Mutating a nanobody against a Bursaphelenchus CARD domain-containing protein

The target is a CARD domain-containing protein from Bursaphelenchus, possibly just one domain of it: MNITEHSAEIPLNPSRQQLEHEKSLNMERVRKQLTDVNIRDLVPTLVARQVLRTYEMSTVYSKTDPDGQLDKLIELLRTRNHWLGPLIDALIRSGQTTVAENLLRHTQSEM

The starting nanobody, numbered sequentially along its chain, is: EVQLVESGGGLVQAGGSLRLSCVASGITIGNDIMAWYRQPPGNERDWVATIYRGITLYADSVKGRFTVSRDNAKNTLYLQMNSLEPEDTATYYCWDRDDRIWGQGTLVTVSS

Structure prediction before any mutation:
């Protein structure tokens, strides 16, 4: 199970810098979609799906304002390979089905 | 070797139907976010449909006419295309978002 840059080979062969740029653009869209979501409600599912570790949960909760919690969550998601599905699951379980569908739809346009 | 291979494209009359297949090898697609994109001649690649677990999403231009599905036993993603229009002419690509793998594409040409 090699998920490093050495194991990544795709048909369009984008450079490492192109992949990082596209990830950054995608995260800007993610942040915008989550602006009005209570970030604390997402964390338990993200831990259960092993996207966030237990100690990372406390770093999100330590932010007292919604923008701070969102910024911390986005920062942590940038370091994960498989975050979108778990985030969609978390949104649905918290009653944010419309946000989940919009997020899934908008992240398709990034590619 | 991990790859996605599309098939089922061809020439079809307007109003007709086609079913595209995307067979995955080297990975199991059952839990992945999978999508279909299309690239009309001379244009950018456009999103068509996405499937994740029980959720299916469609571009407005194909909603009601196209259906995405998967058969986990065959490790295959499908796109059923009905009521085809000349504007649906494109190379259709299968995309596995989790593994970031594109297929090679299959050409669909819809004639009037």
């Amino acid at each position: 199970m090699n998920i490093t840059e050495h194991s990544a080979e795709i048909p369009l062969n984008p450079s490492r810098q192109q992949l990082e740029h596209e990830k950054s653009l995608n995260m800007e869209r993610v942040r915008k979609q989550l602006t009005d979501v209570n970030i604390r409600d997402l964390v338990p599912t993200l831990v259960a799906r092993q996207v966030l570790r237990t100690y990372e949960m406390s770093t999100v909760y330590s932010k007292t304002d919604p923008d701070g919690q969102l910024d911390k969550l986005i920062e942590l998601l940038r370091t994960r390979n498989h975050w979108l599905g778990p985030l969609i699951d978390a949104l649905i379980r918290s009653g944010q089905t419309t946000v989940a569908e919009n997020l899934l739809r908008h992240t398709q346009s990034e590619m | 070797e991990v790859q996605l291979v599309e098939s089922g494209g061809g020439l079809v009359q307007a109003g007709g139907s086609l079913r595209l297949s995307c067979v995955a090898s080297g990975i199991t697609i059952g839990n992945d976010i999978m999508a279909w994109y299309r690239q009309p001649p001379g244009n950018e690649r456009d999103w068509v449909a996405t499937i994740y677990r029980g959720i299916t999403l469609y571009a407005d231009s194909v909603k009601g006419r196209f259906t995405v599905s998967r058969d986990n036993a065959k490790n295959t993603l499908y796109l059923q295309m009905n009521s085809l229009e000349p504007e649906d002419t494109a190379t259709y690509y299968c995309w596995d978002r989790d593994d970031r793998i594109w297929g090679q594409g299959t050409l669909v040409t819809v004639s009037s």

Every structure and binding outcome here is a computational prediction, and none comes from an assay.

1. We begin with L57F in the binder's CDR2, where leucine rests against the target's E101, L104 and R105. Where L57F is made, predicted affinity falls steeply. No reliable bound arrangement emerges, so I can only infer that a rigid aromatic ring is too bulky here. The starting design remains the running best.

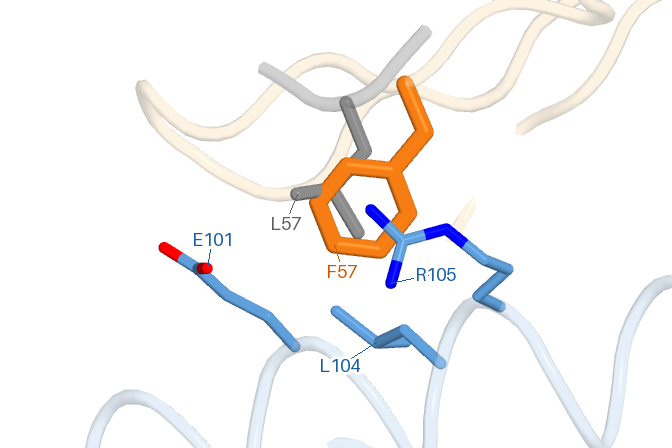
L57F is shown beside target E101, L104 and R105, with the old side chain gray, the new one orange and target residues blue. These views use one predicted model apiece and draw its polar contacts as dashes; the text goes by what most predictions agree on, which may be fewer bonds.

2. D98E lengthens an acidic CDR3 residue whose backbone hydrogen-bonds to the target's H82. D98E is expected to leave binding about as it is. The binder shifts, keeping that bond and adding some packing against H82. A backbone bond probably cares little about side-chain length. We keep D98.

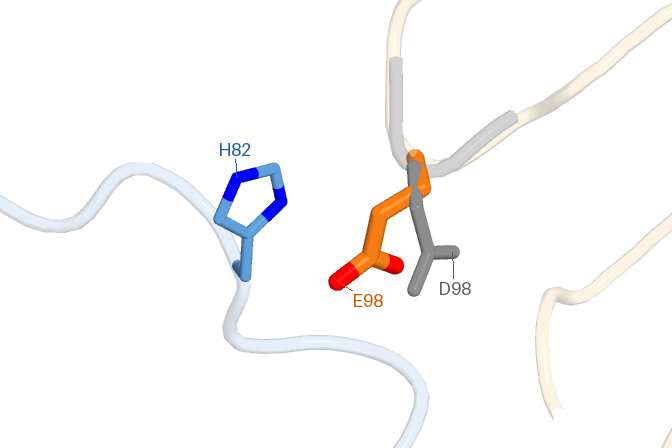
D98E is shown next to the target's H82.

3. Next comes I33V/Y52Q/R53H. I33, in CDR1, touches target L84 and L104. In CDR2, Y52 lies against target G85, I88 and D89, hydrogen-bonding to D89 and the G85 backbone, while R53 forms a salt bridge with D89. I'd call I33V/Y52Q/R53H a heavy loser for predicted binding. The variant finds no convincing placement and is dropped. Disturbing packing and polar bonds together may be too much, though I can't single out one mutation.

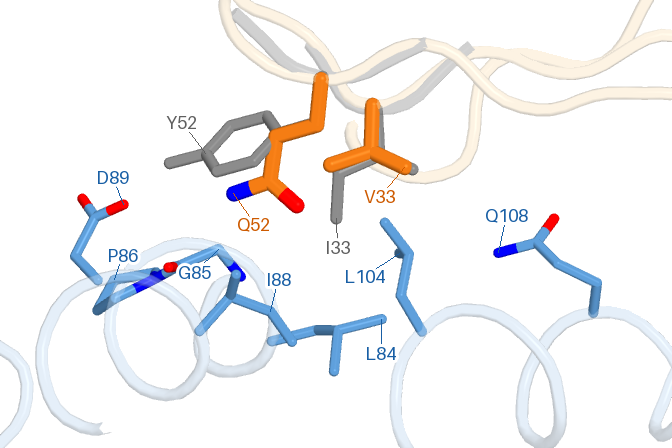
Y52Q and I33V are laid onto the earlier design's pose, near target L84, G85, I88, D89 and L104.

4. I33F/A35W/D98V changes the isoleucine on target L84 and L104, a CDR1 alanine with no lasting target contact, and the aspartate beside target H82. The triple substitution sharply reduces computed affinity for the target. There is no trustworthy complex to inspect, but two large new rings could plausibly crowd the binding face. We stay with the starting design.

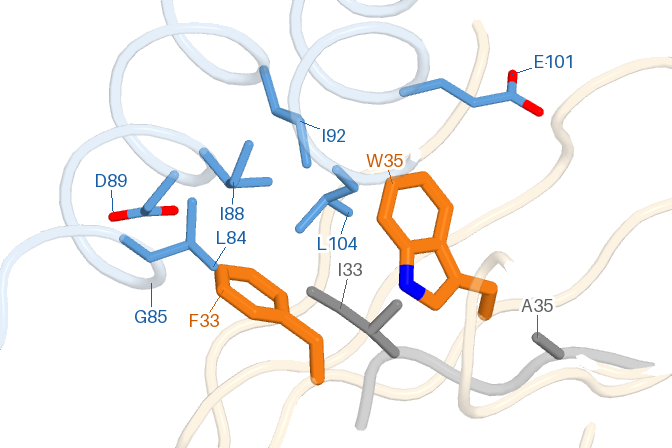
I33F and A35W appear with target residues including L84, I88 and L104.

5. In T50I/Y52N/D98L, the CDR2 threonine being replaced touches target L104 and hydrogen-bonds to Q108. Binder Y52 bonds to target G85 and D89, and binder D98 to target H82. The variant is predicted to bind about as well. It sits differently, however: I50 meets target I88, N52 touches target L104 and bonds to the E101 backbone, and L98 has no stable partner. The new contacts may offset those lost, so this says little about tolerance in the original orientation. Nothing is carried forward.

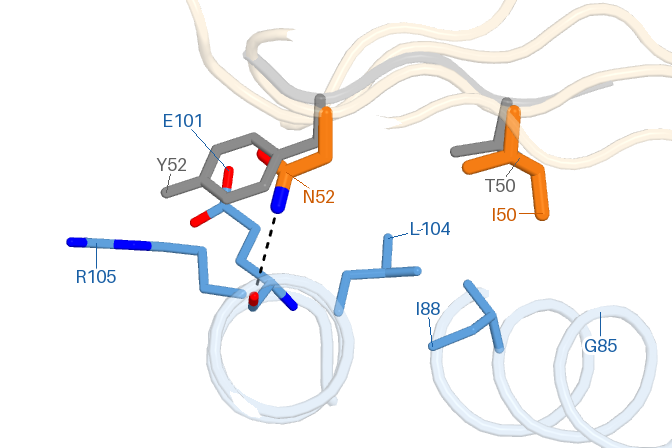
Y52N and T50I are shown near target I88, E101 and L104, with the old binder laid onto the new pose.

6. R53S removes an arginine that pairs with the target's D89 but also lies near its positively charged R49. Where R53S is made, modelled affinity is roughly preserved. Serine only grazes D89, and a shift brings binder I55 against target E101. Losing an attraction and a repulsion together may come out even. The running best keeps R53.

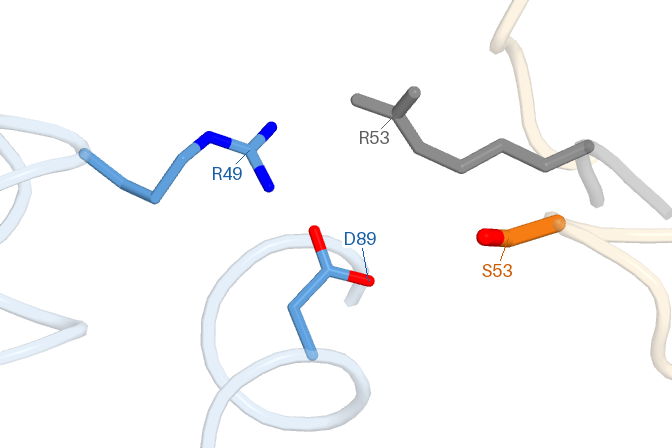
R53S is shown with the target's R49 and D89.

7. L57Y puts tyrosine in place of the leucine lying on target E101, L104 and R105. L57Y is expected to weaken binding greatly. As with phenylalanine, no dependable complex forms. The added hydroxyl offers no rescue, which suggests that the ring's bulk is the trouble. Leucine stays.

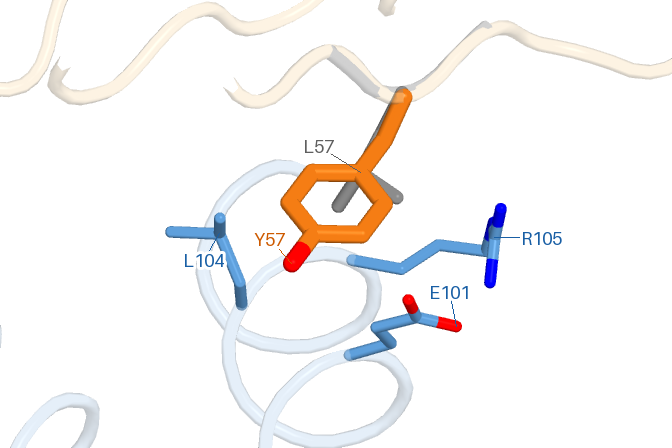
L57Y is laid onto the earlier design's pose beside target E101, L104 and R105.

8. A35H/Y52Q/R53H alters the noncontacting alanine along with both CDR2 residues that engage target D89. I'd call this set a loser for predicted binding, by a wide margin. It yields no credible docking and is discarded. Y52Q/R53H also appears in step 3, which casts suspicion on that pair, but each time a third mutation clouds the reading.

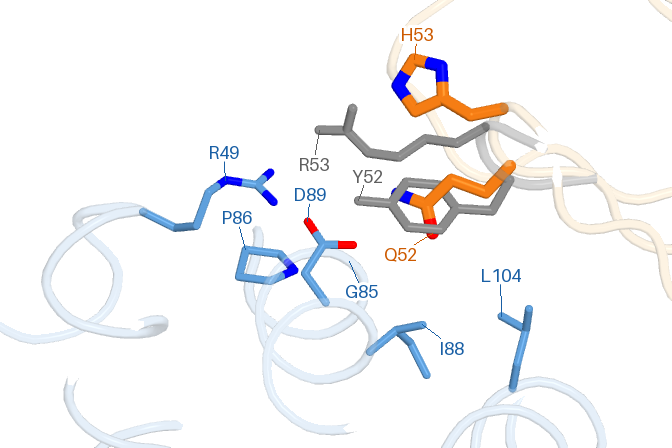
Y52Q and R53H are laid onto the earlier design's pose, near target R49, G85, I88 and D89.

9. R53Y/D98R/R100N replaces the partner of target D89, the partner of target H82, and a CDR3 arginine with no persistent contact. The variant is predicted to bind the target far worse. Its placement is too uncertain for contacts to explain why, though rearranging so much charge may contribute. The running best is unchanged.

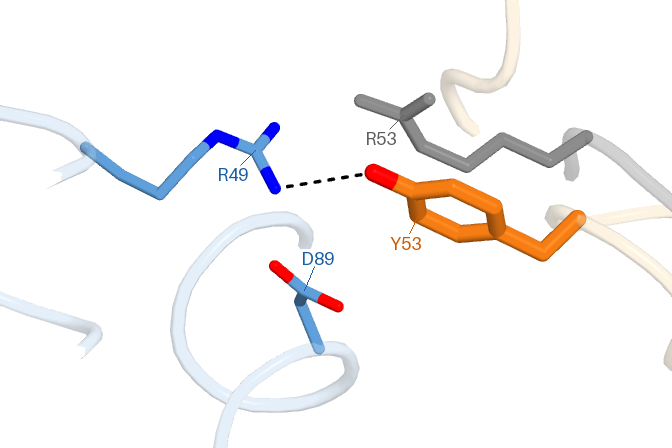
R53Y appears alongside target R49 and D89.

10. Now take T50K/D98N/R100K. T50 contacts target L104 and Q108, D98 bonds to target H82, and R100 has no regular partner. Where these mutations are made, computed affinity drops. K50 hydrogen-bonds to the target backbone at L104, R105 and T107, N98 bonds to H82, and K100 reaches target H6, S7 and A8. Binder W95 meanwhile leaves target M111. The added bonds don't explain a loss, although stripping water from a lysine may cost more than they repay. We set this variant aside.

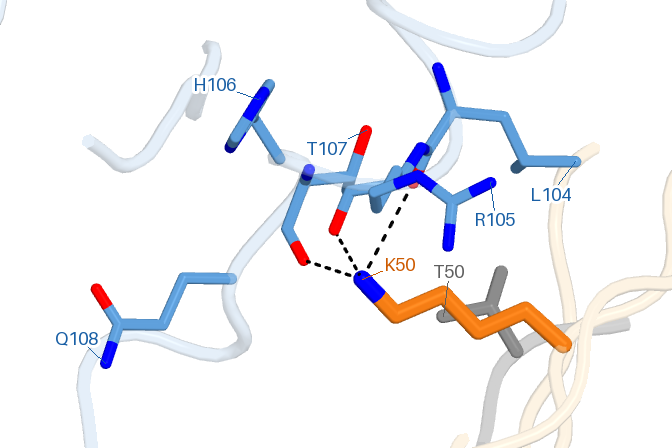
T50K is shown against the target stretch from L104 to Q108.

11. In N31D/I55L/R97H, the CDR1 asparagine has no settled contact, I55 in CDR2 touches target I92, and R97 in CDR3 leans on target L84. N31D/I55L/R97H is expected to improve binding. With a shift of the binder, L55 meets target L104 and H97 touches target L84 and T107, while D31 remains unengaged. Binder W102 gains target Q108, and binder W95 loses target M111. A better fit around the two target leucines is a reasonable guess, but the credit belongs to the set. All three mutations enter the running best.

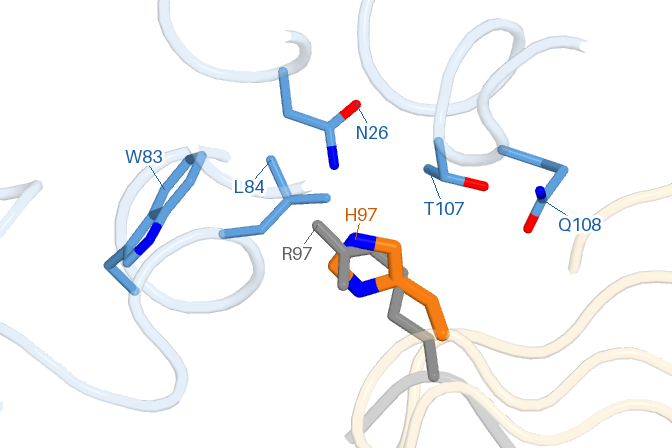
R97H is shown with target residues including W83, L84 and T107.

12. We try L57Y on this new background, where the leucine touches target E101 and L104. The L57Y substitution reduces predicted affinity for the target. Tyrosine reaches the same two residues from a shifted position, so the contacts alone don't account for the loss. It does fit the earlier inference that a ring is awkward here, and it is not kept.

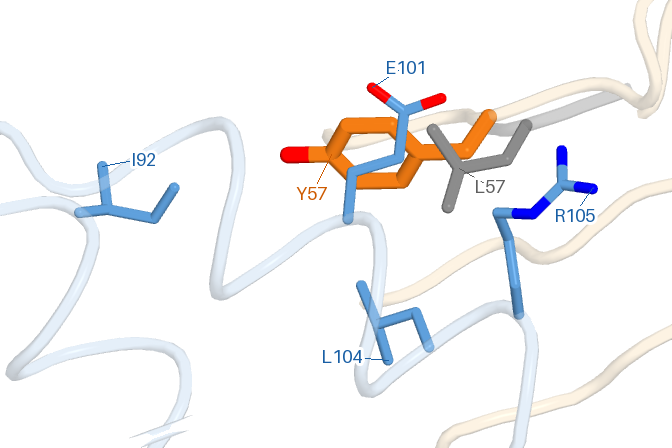
L57Y appears among target I92, E101, L104 and R105.

13. L57V shortens that same leucine on target E101 and L104 by one carbon. The L57V variant binds the target better in the prediction. Valine keeps both contacts and adds target R105, which also hydrogen-bonds to the backbone of binder Y58, while binder W95 lets go of target Q108. A compact nonpolar side chain probably allows this strand to settle closer. V57 joins the running best.

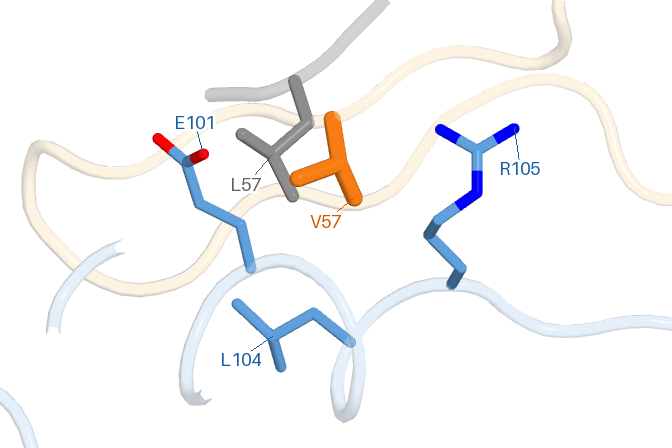
L57V appears among target E101, L104 and R105.

14. I33Y/H97F/R100W introduces three large aromatics. Beforehand, I33 touches target L84 and L104, H97 touches L84, and R100 just brushes target M111. Where these mutations are made, modelled affinity plunges. Y33 keeps its packing and bonds to target H106 and the L103 backbone, F97 spreads onto target N26 and W83, and W100 reaches target L19, E22, K23 and N26. Yet binder Y52 loses target L104, and binder V57 loses target E101. The extra bulk may lever CDR2 out of position. None of the three is retained.

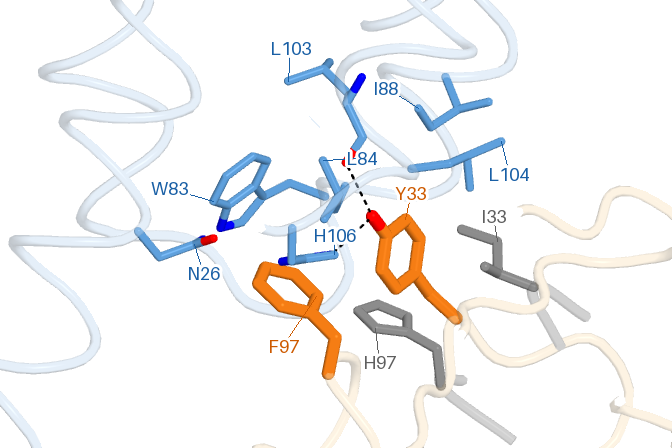
I33Y and H97F are shown with target N26, W83, L84, L103, L104 and H106.

15. A35S/Y52F/L55H changes the noncontacting alanine, the tyrosine bonded to target G85 and D89, and the leucine now resting on target E101 and L104. This combination is expected to weaken binding. S35 skims target T107, F52 keeps the ring's packing without either hydrogen bond, and H55 moves over to target I92. Either the missing hydroxyl or the lost leucine packing could be responsible. The running best stands.

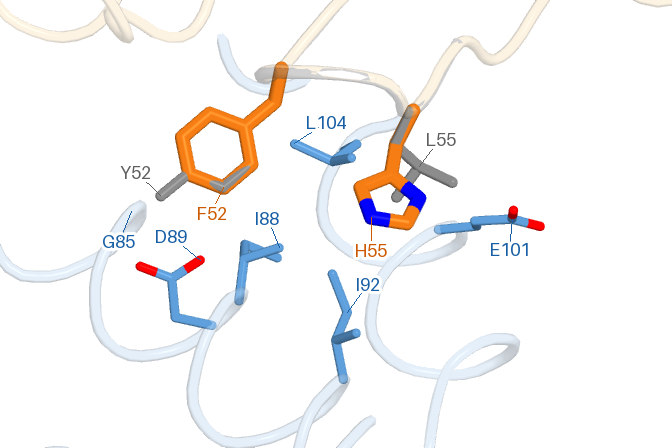
Y52F and L55H are shown near target G85, D89, I92 and L104, with the old binder laid onto the new pose.

16. Y52F/V57I/H97S takes the same tyrosine at target G85 and D89, the valine on target E101, L104 and R105, and the histidine on target L84. I'd call it a big loser for predicted binding. F52 again lacks the hydrogen bonds, and S97 trades L84 for target T107. I57 keeps valine's neighbours, but the bond from binder Y58 to target R105 disappears. These losses apparently outweigh new contacts from binder W95 to target T107 and Q108, and we keep none of the mutations.

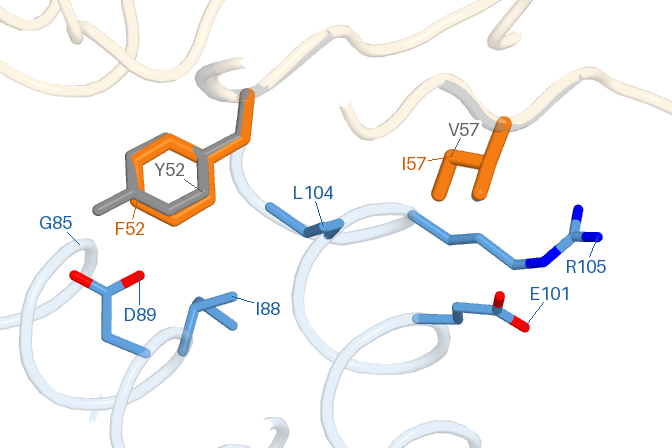
Y52F and V57I are shown near target G85, D89, E101 and R105, with the old binder laid onto the new pose.

17. V57N puts a polar amide where valine meets target E101, L104 and R105. The V57N substitution reduces computed affinity for the target. Asparagine bonds to the E101 backbone and still touches L104, but binder I33 and Y52 both come away from that target leucine. The hydrogen bond seems a poor exchange for nonpolar packing, so valine stays.

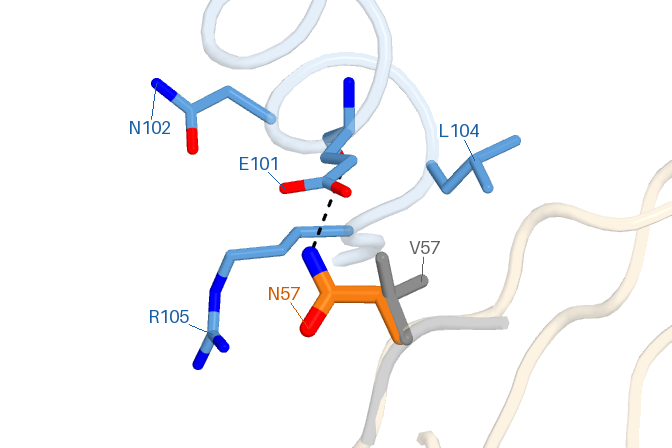
V57N is shown near target E101, N102, L104 and R105, with the old binder laid onto the new pose.

18. R53F/L55R/D98N replaces the arginine paired with target D89, the leucine on target E101 and L104, and an aspartate now only glancing off target H82. The variant is predicted to bind the target much worse. R55 touches target I92 and forms a salt bridge with E101, but no longer covers L104. F53 finds no lasting partner, N98 stays marginal, and binder Y52 loses its packing on target D89. Since R53S alone is tolerated on the starting design, I doubt that the lost D89 salt bridge is the whole story. These mutations are dropped.

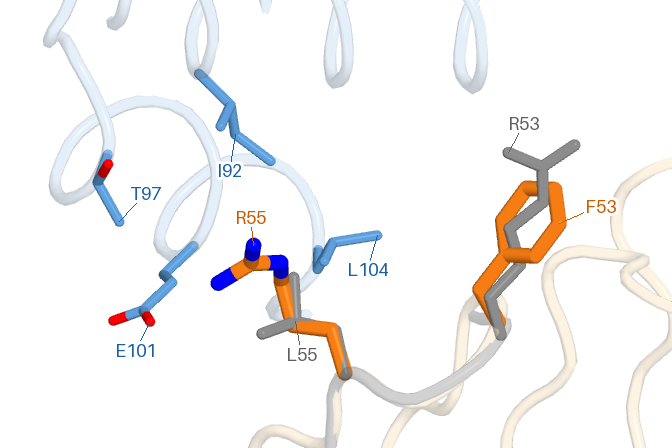
L55R and R53F are shown near target I92, T97, E101 and L104, with the old binder laid onto the new pose.

The best design overall comes from step 13 and carries N31D/I55L/L57V/R97H. Its interface is modelled with confidence, and it is predicted to bind far better than the starting nanobody.

Its sequence is: EVQLVESGGGLVQAGGSLRLSCVASGITIGDDIMAWYRQPPGNERDWVATIYRGLTVYADSVKGRFTVSRDNAKNTLYLQMNSLEPEDTATYYCWDHDDRIWGQGTLVTVSS

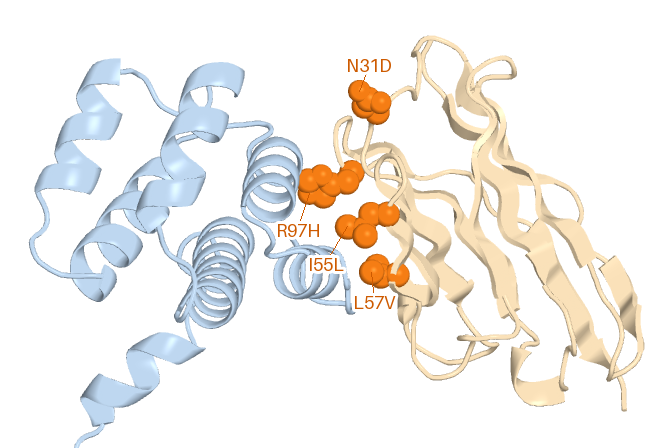
The whole final complex is shown with the target pale blue, the binder pale orange and the side chains that differ from the start as orange spheres.

So what does this target want? The predictions favor moderately sized side chains around its two leucines: binder I33 and H97 on target L84, and binder I33, T50, Y52, L55 and V57 on target L104. The clearest evidence is at binder position 57, where small, nonpolar valine beats leucine, and aromatic rings and asparagine do worse. Leucine at 55 and histidine at 97 are supported only as part of a set that includes D31.

Around that core, the predictions favor tyrosine at binder position 52, with its ring on target I88 and its hydrogen bonds to G85 and D89, although no step changes it alone. Target R105 is held by binder W47, V57, the Y58 backbone and a salt bridge from D60. Binder positions 53 and 98 look more forgiving, accepting serine and glutamate respectively in the starting design. The predictions argue against piling aromatics onto this face, and against giving up packing on target L104 for an extra polar bond.